Student: The target is a terminase large subunit gp17-like C-terminal domain-containing protein from Acetobacter: MGRIPGQALWPQAFDTAELACIRQAVGEREWAALYQQNPVPLSGNLFHTHMLGVQEALPAASGPAVRRWDLAATRQSGSNNPDWTVGVKMHHLPDGRFVVADITRLRGDPAQVEAALLATAARDGVGVEIVLPQDPGQAGVAQARYLTGRLAGYKVRCVRETGDKATRAAPFAAQVNAGNVLLLRAPWVHAFMEELAAFPAATHDDQVDAAAGAFAALAEAHPLPRFGADFLARI

The starting design is a 73-residue minibinder: SERAMELIKEEIKEFEELDPSDLEKVDRQRFFIRNLMVALLQAGKLTPEEVRELNRKLRRAAARIERRRRAAQ

Predicted structure:
């Protein structure tokens, strides 16, 4: 007795019951779900930027939001050309899409960077969680503690990122490539899309790293549904 | 794959049949469908072109639900 591919091997009642269980977990905000850890390799370009949508305004029900900062090293070497400090504001909409609502970029000394963090927090409002990088070591802990104190009254989370930038960006790229990411129309859109299209080969990847970090922060606080490898293999 | 396409099309059909006044459930089902598509794309069960086609279908289904909601007001 042989099985017919796409028939009886995946009974409709079994598929329906498993999917119904997953739907209920999502509807009750079940947090057992995680991203699948073994993605299909993407092409030579990590981001398929033609999948991005651009829209004029946030919906009224815009969901949880973060402002994720990628803080540039302030030490300058012989070129006197510091990396960019970037703050990406991102929302996770109730319908499962993500909106990049704003990108702030600057180059400056530590005082100018701190002033930008404070001004941006005031503009974003207390409802937007601020996510700061924490460099390794006691100096990184001290910096994170200092900035958290300066941002008293705001919701602040300090995160330590590990792994290479392409690996950290892959979960965000999966959402972009599935058509789940929107950009608010703004002057920063063109530069952001160029950086995504060139990543990881770009000269600068500060905006991509900040956006991927914003996504990771949202996904950690409000986990996305995960589908089991055995289930996916049967499809 | 054909199975992945059929699975998402059935989910979109069931989504379109929801009570349009239940905004929270409509949002939850879109959320579910979108993340199932991400998983299938990452697993190689959907191609990028298939995802674009399915996104068009979901967008059209959402527009039809919204028209039904407004017509019932």
């Amino acid at each position: 007795m042989g099985r017919i591919p796409g028939q009886a091997l995946w009974p409709q009642a079994f598929d329906t019951a498993e999917l119904a269980c997953i739907r209920q977990a999502v509807g009750e905000r079940e947090w057992a779900a995680l991203y699948q850890q073994n993605p299909v390799p993407l092409s030579g370009n990590l981001f398929h930027t033609h999948m991005l949508g651009v829209q004029e305004a946030l919906p009224a029900a815009s969901g949880p939001a973060v402002r994720r900062w990628d803080l540039a090293a302030t030490r300058q070497s012989g070129s006197n050309n510091p990396d960019w400090t970037v703050g990406v504001k991102m929302h996770h909409l109730p319908d499962g899409r993500f909106v990049v609502a704003d990108i702030t970029r600057l180059r400056g000394d530590p005082a100018q960077v701190e002033a930008a963090l404070l001004a941006t927090a005031a503009r974003d409002g207390v409802g937007v969680e601020i996510v700061l990088p924490q460099d390794p070591g006691q100096a990184g802990v001290a910096q994170a503690r200092y900035l958290t104190g300066r941002l008293a009254g705001y919701k602040v989370r300090c995160v330590r990122e590990t792994g290479d930038k392409a690996t950290r960006a892959a979960p965000f790229a999966a959402q972009v490539n599935a058509g789940n990411v929107l950009l608010l129309r703004a002057p920063w859109v063109h530069a952001f899309m160029e950086e995504l299209a060139a990543f990881p080969a770009a000269t600068h990847d500060d905006q991509v790293d900040a956006a991927a970090g914003a996504f990771a922060a949202l996904a950690e606080a409000h986990p996305l549904p995960r589908f089991g490898a055995d289930f996916l293999a049967r499809i | 794959s054909e199975r992945a396409m059929e699975l998402i099309k059935e989910e979109i059909k069931e989504f379109e049949e929801l009570d349009p006044s239940d905004l929270e459930k409509v949002d939850r089902q879109r959320f579910f469908i979108r993340n199932l598509m991400v998983a299938l794309l990452q697993a190689g069960k959907l191609t990028p072109e298939e995802v674009r086609e399915l996104n068009r279908k979901l967008r059209r289904a959402a527009a039809r639900i919204e028209r039904r909601r407004r017509a019932a007001q």

Where do they meet?

Tutor: The binder's second helix lies across the target's Pro94 to Arg97, Ala174 to Asn180, and the largely hydrophobic tail from Leu224 to Ile235. The first helix reaches Ile235, and the third approaches Met51 and Ala178. Every structure and effect here comes from computer prediction rather than measurement. Changes always refer to the binder, and each variant is compared with the template, the best design so far.

Student: What do F31L and A43L do?

Tutor: Together they are predicted to be very harmful. In the second helix, Phe31 sits against target His92, Asp95, Gly96, Leu224 and Pro225, while Ala43 grazes target Leu232. The variant has no reliable placement. Leucine may cover too little at 31 or crowd 43.

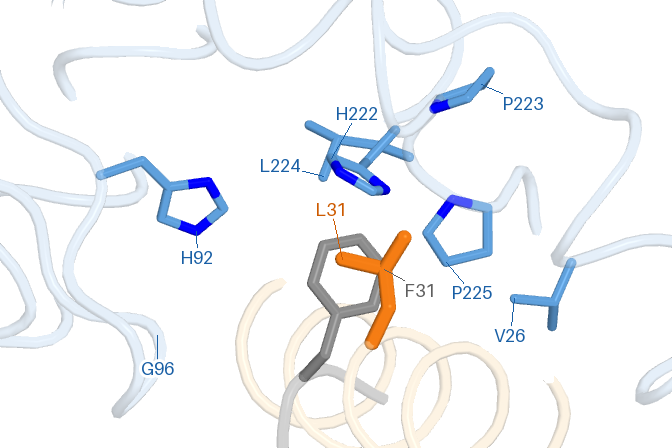
F31L near target His92, Leu224 and Pro225, with the old side chain gray, the new one orange and target residues blue. These views use one predicted model apiece and draw its polar contacts as dashes; some don't hold up in repeat predictions, and the text doesn't count them.

Student: How about R34K with L36K?

Tutor: This variant is expected to be a far weaker binder. Arg34 hydrogen-bonds to the target's Asp95 backbone, and Leu36 rests on target Phe227. No dependable pose emerges. Lysine offers fewer hydrogen bonds than arginine, and at 36 it brings charge to a hydrophobic contact, so either could matter.

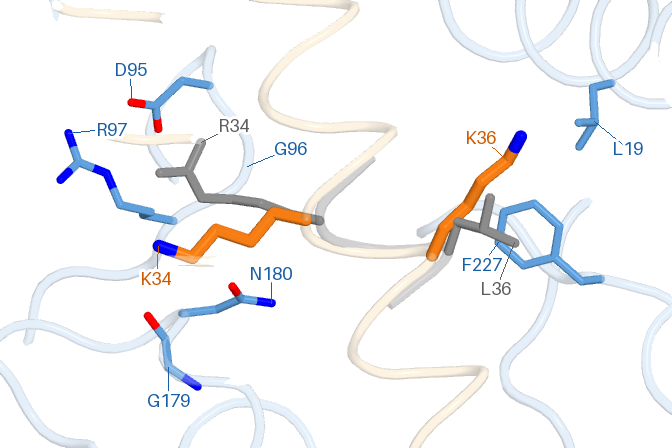
R34K and L36K overlaid near target Asp95, Arg97 and Phe227.

Student: And F32Y with P48F?

Tutor: The variant is predicted to bind more tightly, and becomes the template. Pro48, in the third helix, has no lasting target contact, whereas Phe48 lies against target His48, Met51 and Asn177. Tyr32 keeps target Phe227 but leaves Ile22. The pose shifts, and binder Val51 gains target Met51. The added aromatic packing plausibly helps, though neither change is tested alone.

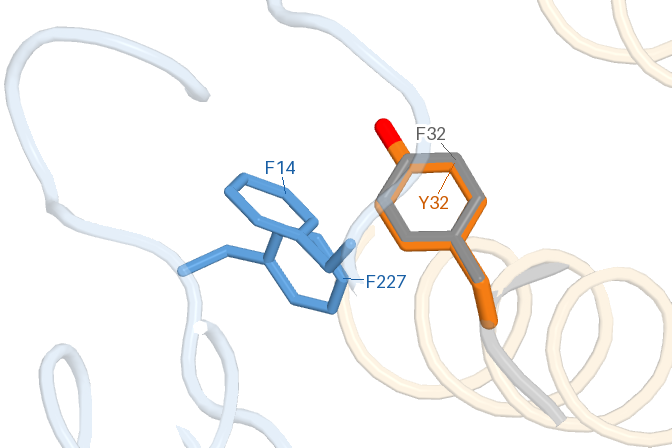
F32Y overlaid near target Phe14 and Phe227.

Student: What happens with F31W and K45I?

Tutor: The pair is predicted to be harmful. Trp31 keeps phenylalanine's contacts with target Gly96, Leu224 and Pro225. The loop residue Lys45 hydrogen-bonds to the target's Ile235 backbone, which isoleucine's side chain cannot do, and Ile45 only brushes that residue. The pose shifts and binder Val51 loses target Met51. The missing bond or the bulkier ring could be responsible.

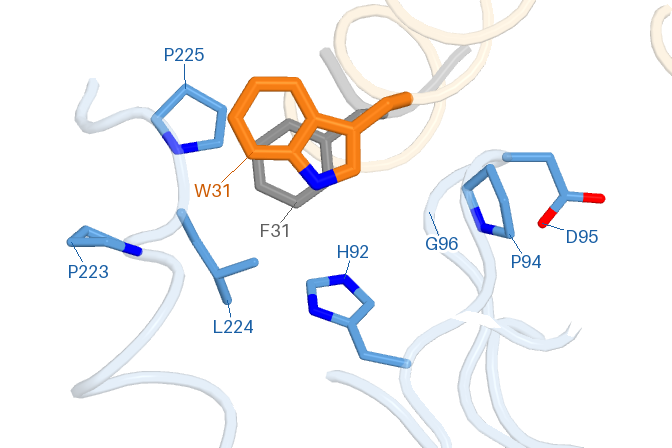
F31W near target Gly96, Leu224 and Pro225.

Student: What about L36V and V38H?

Tutor: This one is predicted to bind much more weakly. In the template, Leu36 touches target Phe227 and Phe231, and Val38 fits against target Ala174 and Ala178. The variant finds no convincing pose. Valine shortens the reach at 36, while histidine may be too large and polar for the alanine patch.

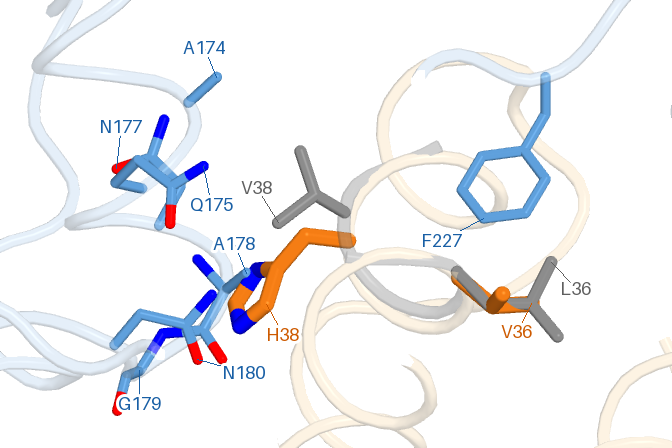
V38H and L36V overlaid near target Ala174, Ala178 and Phe227.

Student: Does E14W with R52K make a difference?

Tutor: These changes are predicted to be harmless, with no gain either. Glu14, in the first helix, hydrogen-bonds to target Gln7, while Trp14 holds no contact. Lys52 stays against target Met51 but lacks arginine's bond to the target's His50 backbone. Both bonds appear dispensable.

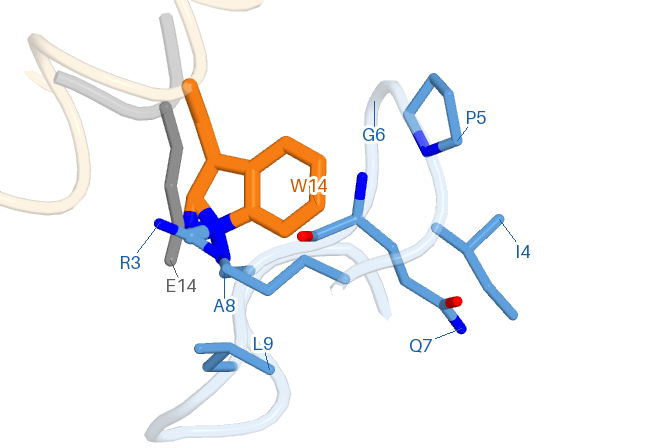
E14W near target Gln7.

Student: And A4D with F31Y?

Tutor: A much weaker binder is expected. Ala4 just brushes target Ile235, and Asp4 has no regular partner. The binder adopts a different pose, with Tyr31 against target Thr167, Ala170 and Pro171. Its hydroxyl may not suit the original niche, though the new charge at 4 could also contribute.

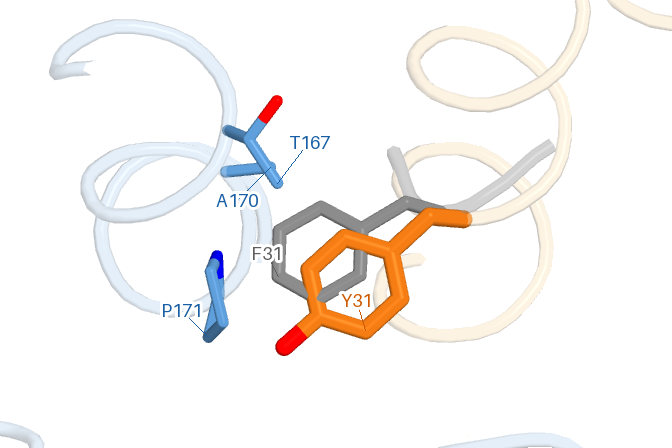
F31Y overlaid near target Thr167, Ala170 and Pro171.

Student: How do Y32S and L36V fare?

Tutor: They are predicted to be strongly harmful. Serine gives up tyrosine's contact with target Phe227, and Val36 keeps Phe227 but loses Phe231. Binder Ala39 and Leu40 also leave target Leu232, and binder Arg30 nears the like-charged target Arg97. Shrinking both side chains seems to loosen the hold on the hydrophobic tail.

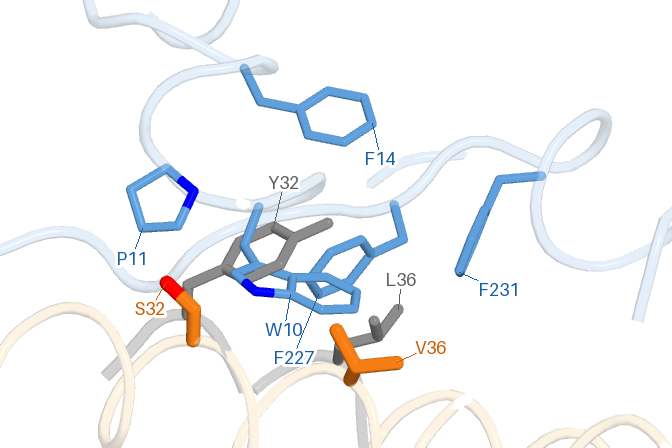
L36V and Y32S near target Trp10, Phe227 and Phe231.

Student: What of E14N and Q29F?

Tutor: The variant is predicted to bind about as tightly as the template, despite a shifted pose. Asn14 drops the hydrogen bond to target Gln7, and neither glutamine nor phenylalanine at 29 holds on to the target. An aromatic ring presumably adds little without a partner.

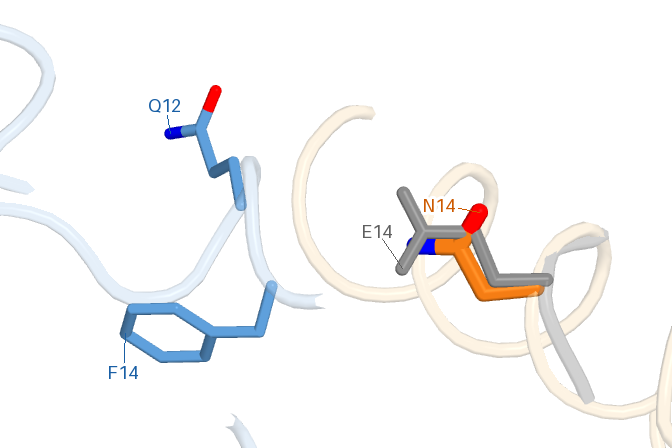
E14N overlaid near target Gln12 and Phe14.

Student: What about R34K with K45G?

Tutor: Binding is predicted to be far weaker. The template's Arg34 forms a salt bridge and a backbone hydrogen bond with target Asp95, while lying against target Gly96, Arg97 and Asn180. Glycine removes the side chain that meets target Ile235. With no trustworthy pose, I can only suggest that two separate anchors are disturbed.

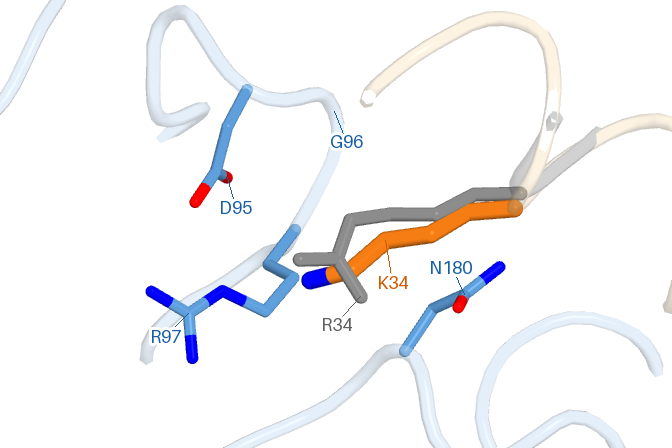
R34K overlaid near target Asp95, Arg97 and Asn180.

Student: And D27L with R52H?

Tutor: This is expected to be a weaker binder. Leu27, early in the second helix, touches target Pro94 as aspartate does. His52 keeps target Met51 but loses the bond to His50, and binder Phe31 gains target His92. The contacts don't explain the decline, since Lys52 loses that bond harmlessly.

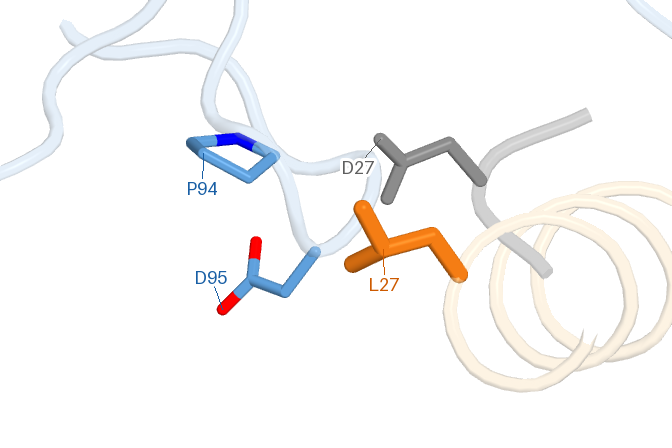
D27L near target Pro94 and Asp95.

Student: What do R3V and N35M do?

Tutor: The prediction is that they are very harmful. Arg3, in the first helix, lies against target Ile235, and Asn35 hydrogen-bonds to target Gln175 beside Pro225. The variant cannot be placed reliably. Methionine lacks the amide for that bond, and valine may be too short to reach the tail.

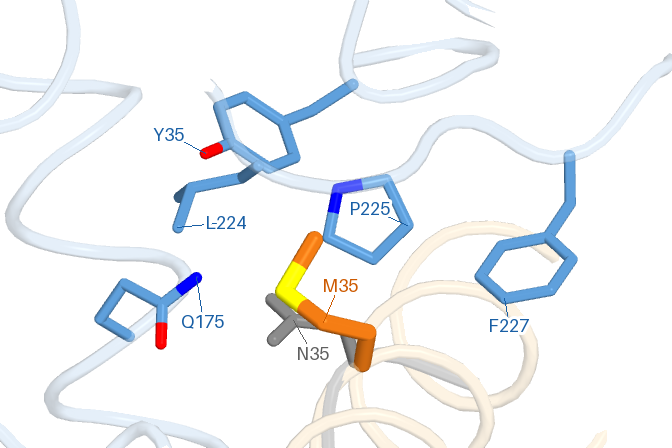
N35M overlaid near target Gln175 and Pro225.

Student: How about D27N and N35Q?

Tutor: The variant is expected to be a stronger binder, so it becomes the template. Gln35 keeps the bond to target Gln175 and the contact with Pro225, and its longer side chain adds Leu224. Asn27 stays on target Pro94 while removing a negative charge near target Asp95. Either or both could account for the gain.

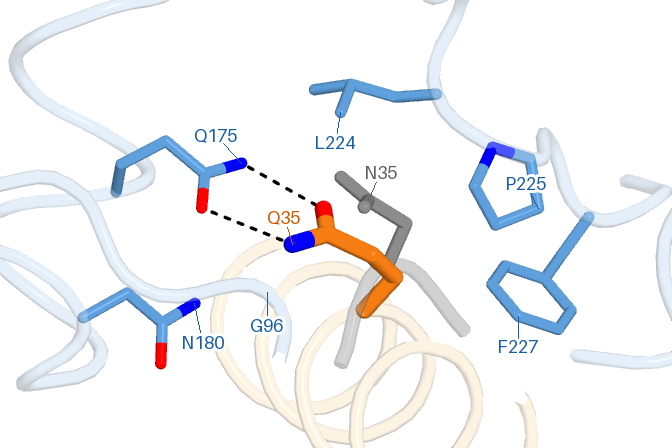
N35Q near target Gln175, Leu224 and Pro225.

Student: And R34M with A39G?

Tutor: This variant is predicted to bind far more weakly, and has no credible pose. Methionine cannot reproduce arginine's salt bridge or side-chain hydrogen bonding with target Asp95. Glycine removes the methyl group that meets target Phe227 and Leu232, and may also destabilize the helix.

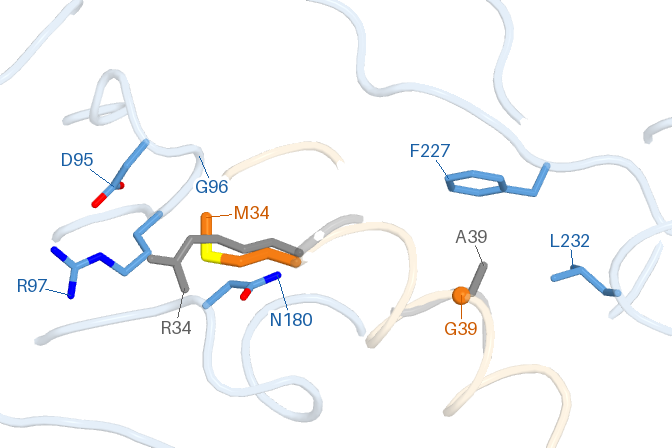
R34M and A39G overlaid near target Asp95, Phe227 and Leu232.

Student: What comes of R30Q and R52K?

Tutor: Predicted binding is essentially unchanged. Gln30 still touches target Asp95 without arginine's salt bridge, and Lys52 keeps target Met51. Binder Arg34 also loses its bridge to Asp95, and binder Gln42 leaves target Ala174. Charge pairing here seems less important than it looks.

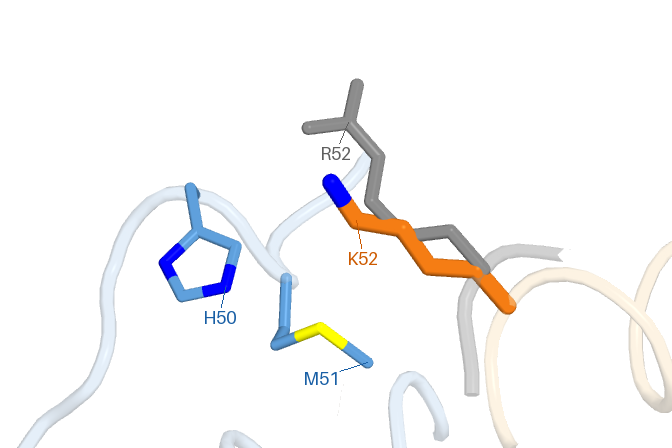
R52K near target His50 and Met51.

Student: And E11Q with K25A?

Tutor: Both together are predicted to be harmless, and the template stays. Neither position engages the target consistently, before or after. Binder Arg34 again loses its salt bridge, suggesting that any value it has lies in its backbone bond and packing.

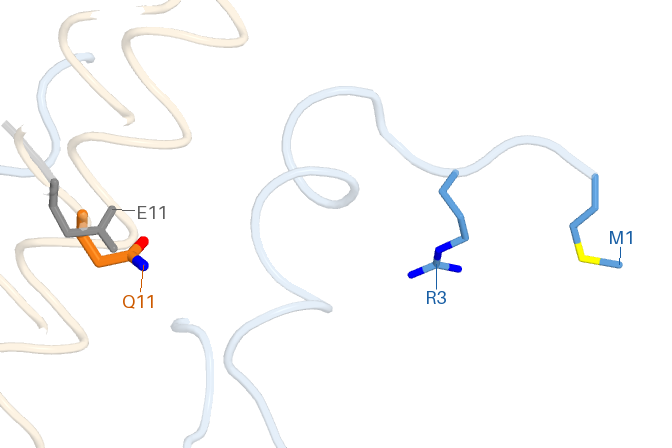
E11Q near target Met1 and Arg3.

Student: What about A4L and L36V?

Tutor: Expect a much weaker binder, according to the prediction. Leu4 loses alanine's faint contact with target Ile235. Val36 still touches target Phe227 and Phe231, but the pose shifts: binder Arg3 loses target Arg234 and Ile235, and binder Ala39 loses target Leu232. Valine, shorter and less suited to helices, is suspect in all its variants, though it never appears alone.

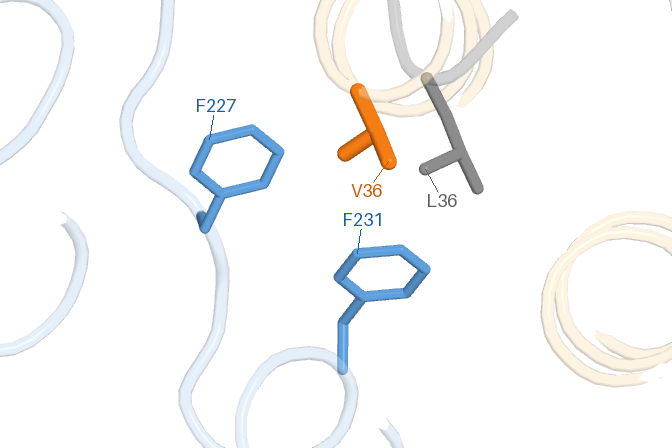
L36V near target Phe227 and Phe231.

Student: And L41F with A43L?

Tutor: The combination is predicted to be severely harmful. Leu41 lies against target Asn177 and Ala178, and Ala43 just reaches target Leu232. No reliable pose remains. Both replacements are larger, so crowding is a plausible cause.

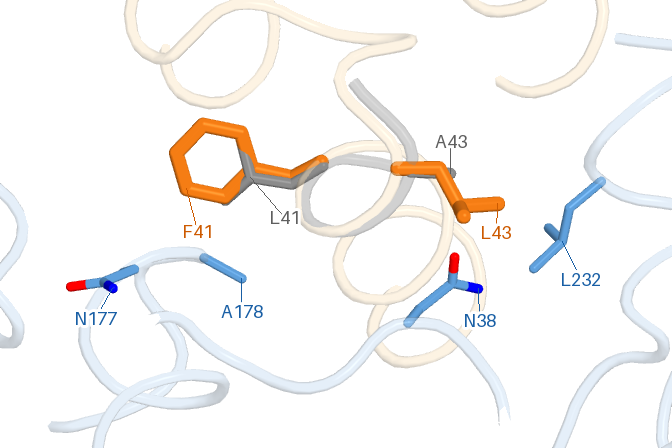
L41F and A43L overlaid near target Asn177, Ala178 and Leu232.

Student: Which design comes out best overall?

Tutor: The one carrying D27N, F32Y, N35Q and P48F. It has a confidently modelled interface and is predicted to bind far more tightly than the start: SERAMELIKEEIKEFEELDPSDLEKVNRQRFYIRQLMVALLQAGKLTFEEVRELNRKLRRAAARIERRRRAAQ

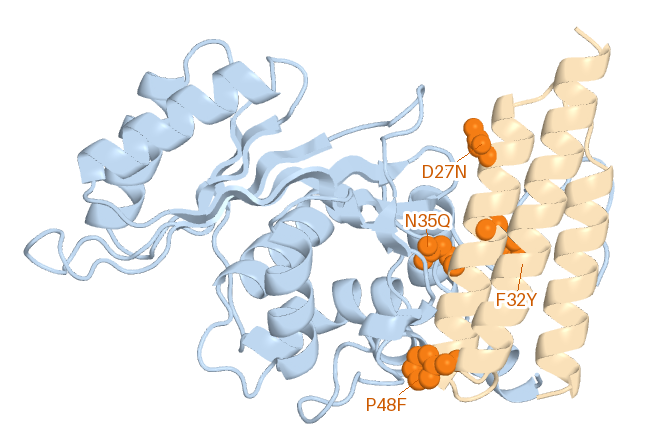
The final complex, with the target pale blue, the binder pale orange and the changed side chains as orange spheres.

Student: So what does this target want from a binder?

Tutor: The predictions favor a closely fitted second helix, though paired changes leave individual contributions uncertain. They favor Phe31 against target Leu224 and Pro225, with Tyr32, Leu36, Ala39 and Leu40 along the hydrophobic tail. Binder Val38 and Leu41 cover the patch around target Ala178, and Phe48 extends the packing to target Met51.

For polar contacts, they favor Arg34 at the target's Asp95 backbone, Gln35 at target Gln175, neutral Asn27 by target Pro94, and Arg3 and Lys45 at the backbone of the target's tail. Binder positions 11, 14, 25, 29 and 30 tolerate the changes tried, and 52 accepts lysine.

The predictions argue against replacing Phe31 or Arg34, shrinking 32, 36 or 39, enlarging 38, 41 or 43, and removing the hydrogen-bonding side chains at 35 and 45.